A phenylalanine in a surface loop is the landmark of this binding site. It belongs to a target listed as a phage protein from Cyclophyllidea, possibly a single domain, and it lies beside helices carrying both hydrophobic and acidic side chains. The binder is a 92-residue helical minibinder. Every structure and binding outcome here is computed; none is measured.

Target: MIAIQADSDYEAPPKDEVVVIAELQEFGGYWNMNKETAKMLKVDLGQLTSLKLPEAKNEKVWATLLVIAYLRTCLASKKNEWELVVEKAIDWLTNDQGCCDIEALTQRAEAELKKLI

Starting binder: SELEEVLEKAAEFLEEAMKDEKEIWRRLRKKRSKRSPEEQEKVEKLYKELQKLIYELLNMLKQGKRAKVKDLREQIKRIKRAKAILRELAAQ

In silico complex, binder last:
């Protein structure tokens, strides 16, 4: 067995919030309503799941709207880093999930997120 | 300095890589129905690897003067290899 030397200088630096958010994004462009997403948003999963937005037709839509809201409010100064992440999410909401009036949904999600922070 | 020059080039590369990653994503998603579930799973794993490599480079750039030239160059090579593979898959 030839030992493959790990690149000793290649160790992932401490991850910042945008990197974590991007890594958790599923291929389709959404986030799951789970412990990882709750930790990412700095809230308890119980608090997150107790929030209900009747306009969001499923948990994935709701989680995705909340992550967009978090990026736009809490990480606004890092917009150039997450802009394309949000574009994929909006594409998923619109084209995969058939959501209308994304701006209204994201504004509603921002209001709900503020209650938890 | 060499580090400052490499950081600047890596930042330019990162901007292009992020745009390429999104375009690759769009193409792979458009053809999702043409793949078996097993093929799609492999494609998605490779895509997530590209995304991971790109955001790791972003994180390295945030280290500024603490970043190492060797690490930056190796990361760029890894991104180029992953991107090439996924472009071929996206073209199918």
């Amino acid at each position: 067995m030839i030992a493959i030397q790990a690149d000793s200088d290649y160790e992932a630096p401490p991850k910042d919030e945008v990197v974590v958010i991007a890594e958790l994004q599923e291929f389709g462009g959404y986030w799951n309503m789970n412990k990882e997403t709750a930790k990412m948003l700095k809230v308890d999963l119980g608090q997150l799941t107790s929030l209900k937005l009747p306009e969001a037709k499923n948990e994935k839509v709701w989680a995705t709207l909340l992550v967009i809201a978090y990026l736009r409010t809490c990480l606004a100064s890092k917009k150039n880093e997450w802009e394309l992440v949000v574009e994929k999410a909006i594409d998923w909401l619109t084209n995969d999930q058939g959501c209308c009036d994304i701006e209204a949904l994201t504004q509603r999600a921002e209001a709900e997120l503020k209650k938890l922070i | 300095s060499e580090l400052e020059e490499v950081l600047e080039k890596a930042a330019e590369f990162l901007e292009e890589a992020m745009k390429d990653e999104k375009e690759i994503w769009r193409r792979l998603r458009k053809k999702r129905s043409k793949r078996s579930p097993e093929e799609q799973e492999k494609v998605e794993k490779l895509y997530k690897e590209l995304q991971k490599l790109i955001y790791e480079l972003l994180n390295m750039l945030k280290q500024g003067k603490r970043a190492k030239v060797k690490d930056l160059r190796e990361q760029i090579k890894r991104i180029k290899r992953a991107k090439a593979i996924l472009r071929e898959l996206a073209a199918q």

The binder's first helix (positions 18 to 32 matter here) faces that phenylalanine, the target's F27, along with E87, K88 and D91. Its second helix (44 to 63) runs from F27 past the target's A22 and V19 to D16. All mutations are in the binder, and each variant is built on the baseline, the best design so far.

Is the W25L, R29Y, R32E, L58Y variant predicted to bind more tightly than the baseline? W25 and R29 both touch the target's F27 and D91, R32 grazes F27, and L58 rests on target E81.

Result: No, predicted binding is far weaker. No reliable pose emerges, so the new contacts are unknown. Losing the tryptophan and a salt bridge together is a plausible cause.

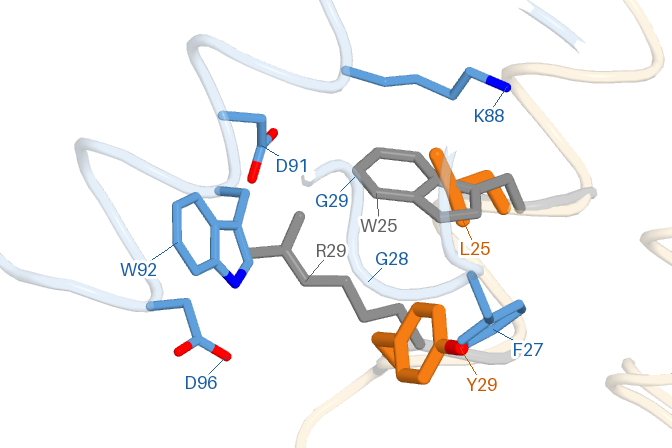
R29Y and W25L laid onto the earlier pose near target F27, K88 and D91, with old side chains gray, new ones orange and target residues blue. Here and below, any dashes link polar atoms that lie close in one sampled model; a bond that most other predictions lack is treated as absent in the text.

What do E21W, E44F and D71M do to predicted affinity? E21 pairs with the target's K88, E44 lies against F27, and D71, in the third helix, has no lasting contact.

Result: They lower it. F44 still meets the target's F27, but W21 only brushes K88. The larger rings apparently add little in return for the lost charge pair.

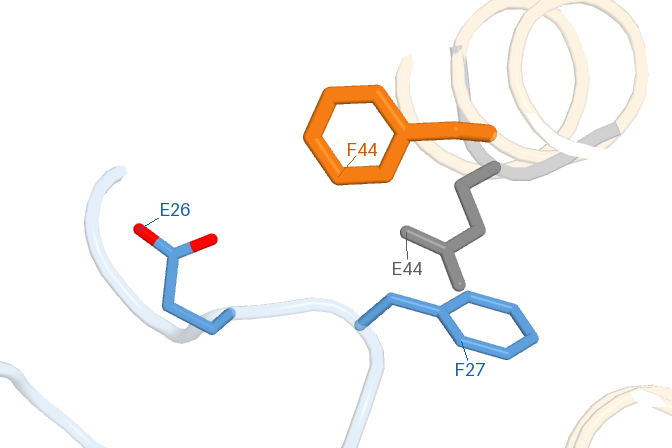
E44F beside target E26 and F27.

So if I introduce K22R, W25I, E44V and Q63I, does predicted binding go down? K22 pairs with the target's E87, W25 hydrogen-bonds to the F27 backbone, E44 touches that ring, and Q63 touches P13.

Result: Yes, it drops. Most contacts survive, but I25 loses the backbone bond and the target's D91. Isoleucine has no side-chain hydrogen-bond donor, which may be part of the cost.

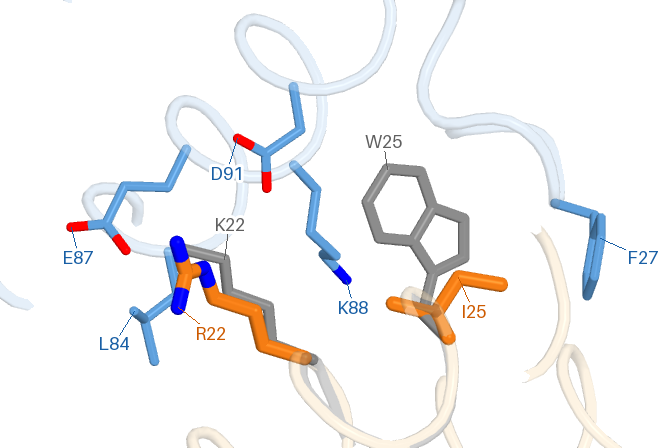
W25I and K22R near target F27, E87, K88 and D91, with the old binder laid onto the new pose.

Are R29Q, Y47R and R78L expected to tighten binding? R29 forms a salt bridge with the target's D91, Y47 touches F27 and hydrogen-bonds to K88, and R78 is off the interface.

Result: No, computed binding is weaker. Q29 keeps only a hydrogen bond to the target's D91, and R47 puts positive charge near K88. The pose shifts and binder W25 and L28 leave F27, suggesting that the cluster around that ring has loosened.

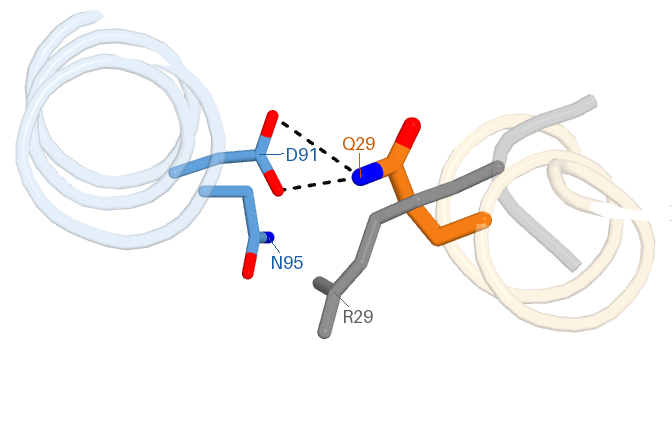
R29Q near target D91 and N95, with the old binder laid onto the new pose.

How does modelled affinity respond to K19L, L28E, K48E and N59K? K19 grazes the target's L84 and L28 touches F27, while K48 and N59 hydrogen-bond to target backbone around A22 and at P14, respectively.

Result: Predicted affinity holds steady. Those backbone bonds vanish and E48 nears the target's like-charged E26. A new bond from binder Q51 to target Q25 may partly compensate.

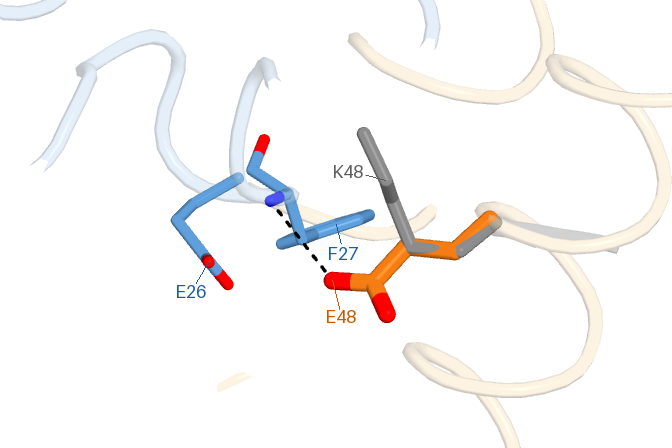
K48E near target E26 and F27, with the old binder laid onto the new pose.

If I introduce R29K and R87E, does computed binding go down? R29 touches the target's F27 and pairs with D91; R87, in the third helix, makes no lasting contact.

Result: No, predicted binding goes up, and this becomes the baseline. K29 keeps both contacts and adds the target's G28 backbone and a salt bridge to D96. Lysine's compact charged tip seems to suit this acidic corner, though R87E may also contribute.

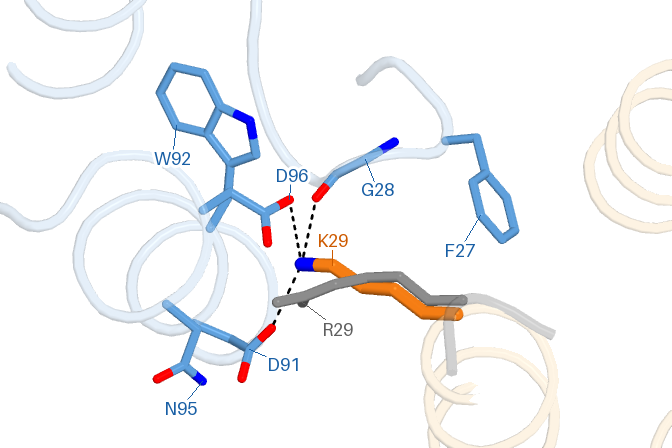
R29K among target F27, G28, D91 and D96.

Is the E21R, E44K, N59L variant predicted to bind more tightly? E21 pairs with the target's K88, E44 touches F27, and N59 now bonds to the D16 backbone.

Result: No, modelled binding is far weaker, with no trustworthy pose. Reversing the charge opposite the target's K88 could be repulsive, and leucine cannot supply asparagine's hydrogen bond.

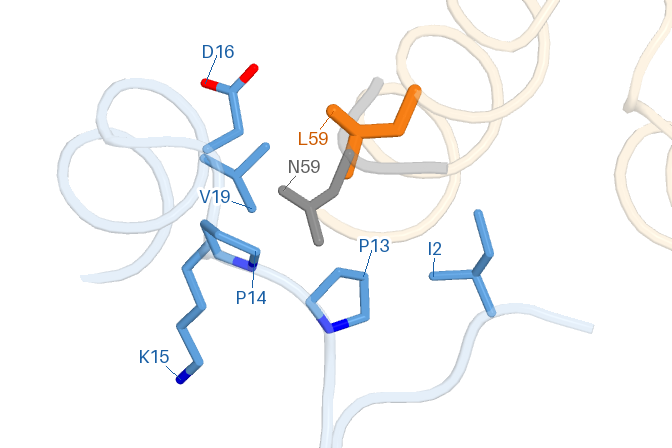
N59L near target P14, K15, D16 and V19.

What do E21Q, K48R, Q51M and L58A do to computed affinity? E21 pairs with the target's K88, K48 and Q51 bond to backbone between A22 and Q25, and L58 touches E81.

Result: Nothing meaningful, by prediction. M51 and A58 lose contact, but Q21 hydrogen-bonds to the target's K88 and R48 pairs with E26. Gains and losses may cancel.

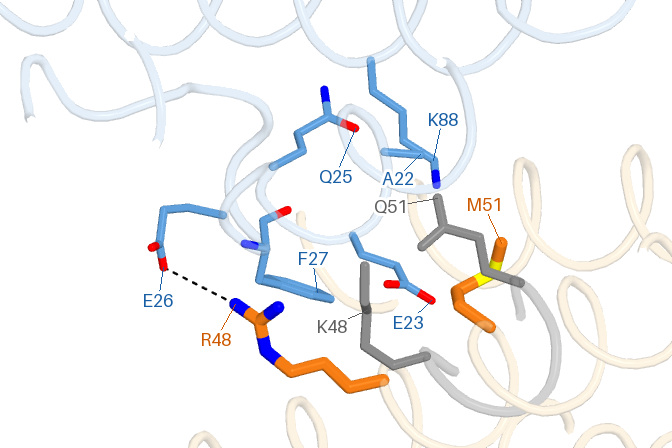
K48R and Q51M near target A22, E23, Q25 and E26.

Would K29M, K48R and Q63A reduce predicted binding? K29 bridges the target's D91 and D96, K48 bonds to the E23 and Q25 backbone, and Q63 touches P13.

Result: Yes, computed binding drops. R48 again finds the target's E26, A63 loses contact, and M29 touches F27 and G28 without any salt bridge. Methionine mimics lysine's shape, so the missing charge is a likely factor.

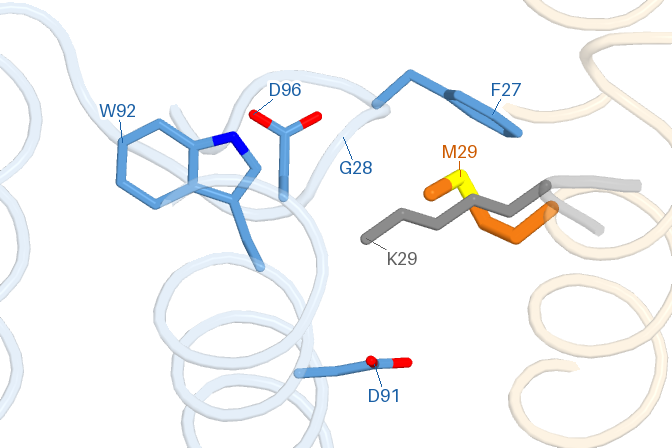
K29M near target F27, G28, D91 and D96.

Is modelled binding tighter with M18L, K22I, K29R and E44D? M18 grazes the target's L84, K22 pairs with E87, K29 spans F27, G28, D91 and D96, and E44 touches F27.

Result: No, it is predicted to be far weaker. L18 and I22 settle against the target's L84 and D44 stays on F27, but I22 forms no salt bridge and R29 holds only D91. Undoing the lysine probably hurts, though the contacts don't explain so large a fall.

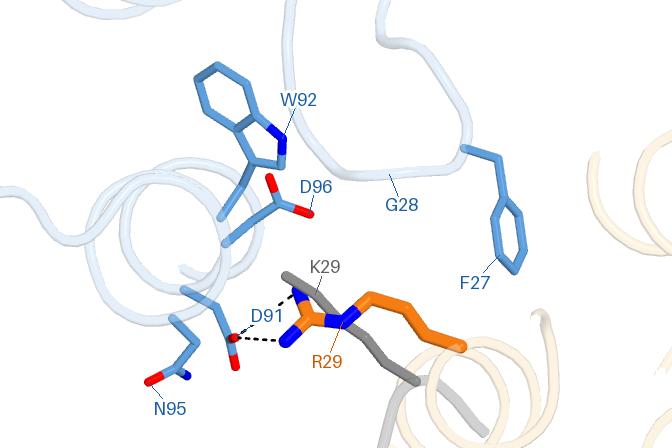
K29R near target F27, D91 and D96.

What happens to computed affinity with K19F, K29L and E44K? K19 skims the target's L84, K29 pairs with D91 and D96, and E44 lies on F27.

Result: Predicted affinity falls sharply. F19 gains nothing, and L29 and K44 touch only the target's F27. Leucine leaves both aspartates without their lysine partner, a likely part of the loss.

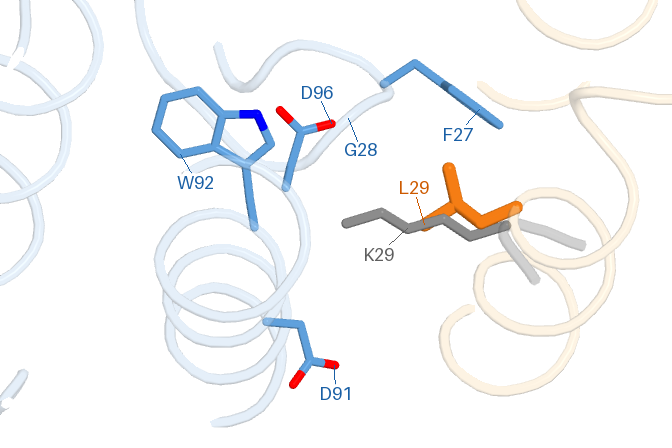
K29L near target F27, D91 and D96.

So if I introduce W25F and Q63E, does predicted binding go down? W25 touches the target's F27, K88 and D91 and bonds to the F27 backbone; Q63 touches P13.

Result: Yes, modelled binding drops. E63 keeps its contact, but F25 loses the backbone bond and the target's D91, just as isoleucine did. An aromatic ring alone seems insufficient without tryptophan's NH and reach.

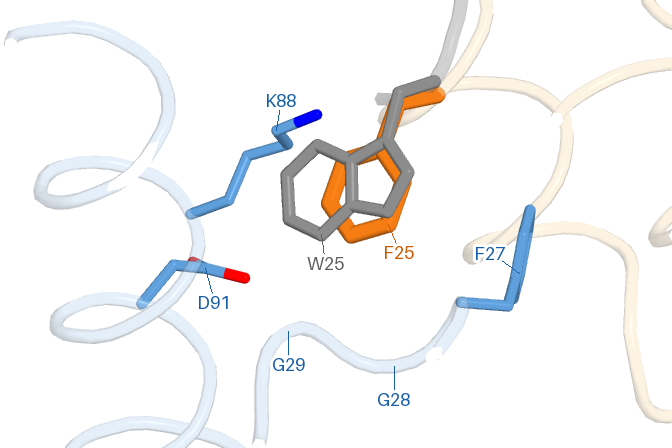
W25F near target F27, K88 and D91.

Is the N59Q, K62A, R78A variant expected to bind more tightly? N59 bonds to the target's D16 backbone, K62 pairs with D16 and E81 while sitting near K78, and binder R78 has no lasting contact.

Result: Yes, predicted binding is tighter, giving a new baseline. Q59 only brushes the target's D16 and V19, and neither alanine makes contact. Binder Y55 gains target V18 and binder E21 moves from K88 to L84, but the contacts offer no clear explanation.

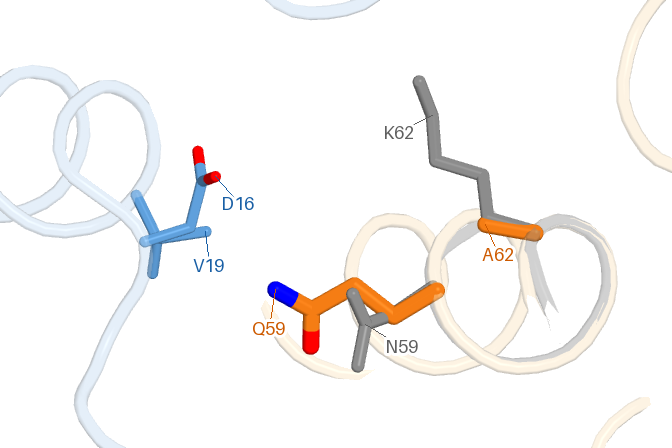
N59Q and K62A with target D16 and V19, the old binder laid onto the new pose.

What do K19Q, K22F, Q51N and A62K do to modelled affinity? K22 touches the target's L84 and pairs with E87, Q51 grazes A22 and K88, and K19 and A62 make no lasting contact.

Result: They raise predicted affinity, and all are carried forward. F22 lies across the target's L84, E87 and K88, and Q19 skims L84. N51 bonds to the A22 backbone, and K62 regains its salt bridges. Any of these could help, and the return of K62 suggests that removing it was not essential to the previous gain.

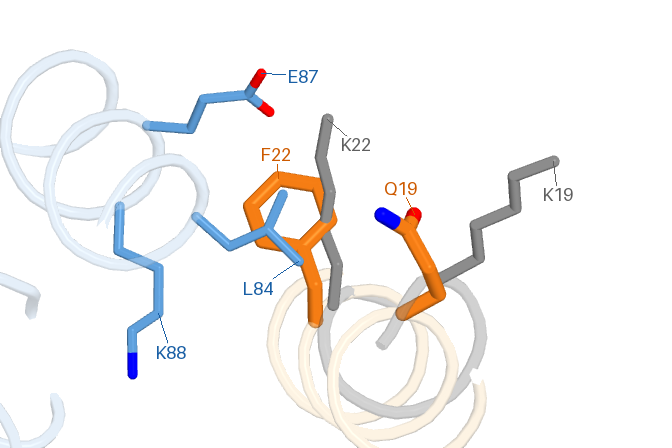
K22F and K19Q near target L84, E87 and K88.

Do M18K and K30A reduce predicted binding? M18 grazes the target's E81 and L84, and K30 has no lasting contact.

Result: No, computed binding holds steady. K18 bonds to the target's N80 backbone and A30 stays clear, so both positions look peripheral.

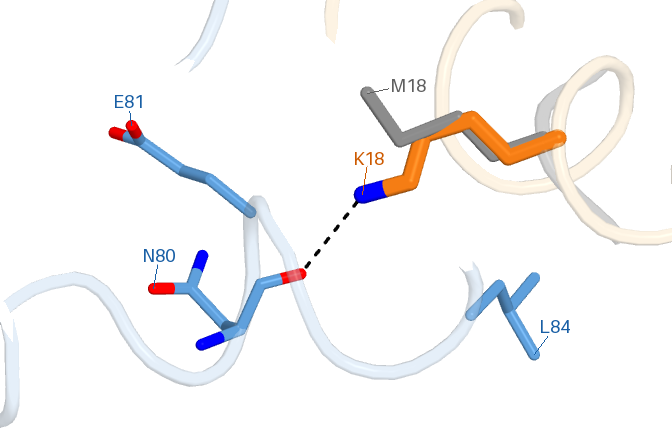
M18K near target N80, E81 and L84.

Is the F22L, Y55W variant expected to be a tighter binder? F22 covers the target's L84, E87 and K88, and Y55 rests on V19 and A22.

Result: No, predicted binding is essentially unchanged. W55 extends to the target's V18 and V85, while L22 keeps only K88. More hydrophobic contact in one place may offset less in the other.

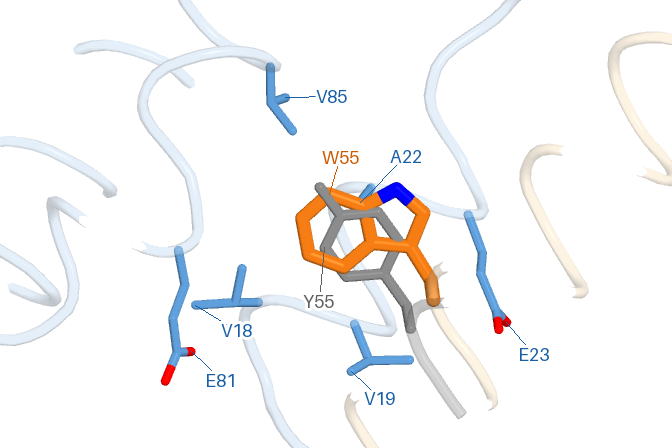
Y55W among target V18, V19, A22 and V85.

What do E21M, E44K and Y55R do to computed affinity? E21 now only skims the target's K88, E44 touches F27, and Y55 covers V19 and A22.

Result: They lower predicted affinity sharply. M21 reaches the target's L84 and K44 stays on F27, but binder L28 and K29 leave that ring. R55 bonds to the target's E81 backbone and gives up A22, plausibly a poor trade on a hydrophobic patch.

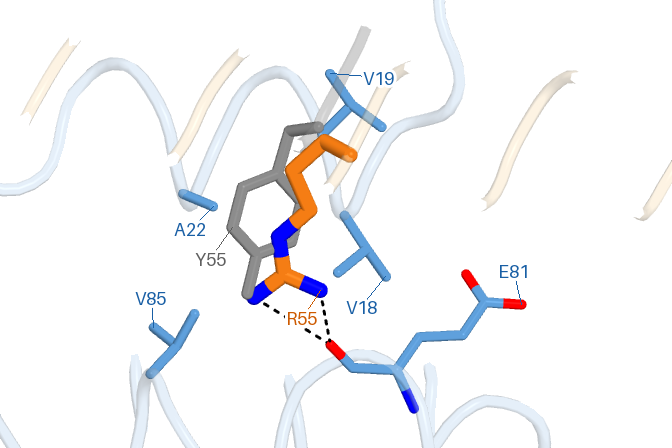
Y55R near target V19, A22 and E81.

The best design carries K19Q, K22F, R29K, Q51N, N59Q, R78A and R87E. It is predicted to bind far better than the start, with a confidently modelled interface.

Final binder: SELEEVLEKAAEFLEEAMQDEFEIWRRLKKKRSKRSPEEQEKVEKLYKELNKLIYELLQMLKQGKRAKVKDLREQIKAIKRAKAILEELAAQ

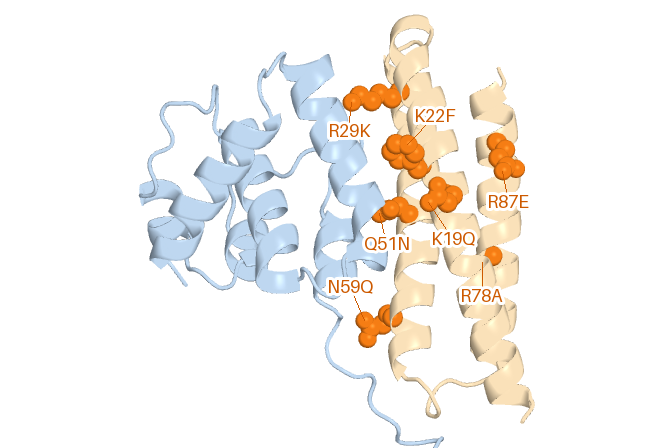
The final complex, target pale blue and binder pale orange, with side chains that differ from the start as orange spheres.

The predictions favor surrounding the target's F27 with binder W25, L28, K29, E44 and Y47. Tryptophan at 25 offers both packing and a backbone hydrogen bond, and lysine at 29 reaches target D91 and D96. Every variant replacing W25, K29 or E44 falls below its baseline in predicted binding, although other mutations always come along and the contacts don't reveal why glutamate would suit 44.

Beyond that cluster, the models favor an aromatic at 55 over the target's V19 and A22, and they accommodate phenylalanine at 22 over L84 and K88. Binder N51 and Q59 supply amides for target backbone, K62 pairs with target D16 and E81, and positions 18, 30 and 48 look more forgiving. The predictions argue against removing the charge at 29, putting arginine on the hydrophobic patch at 55, or placing positive charge at 21 or 47 beside the target's K88.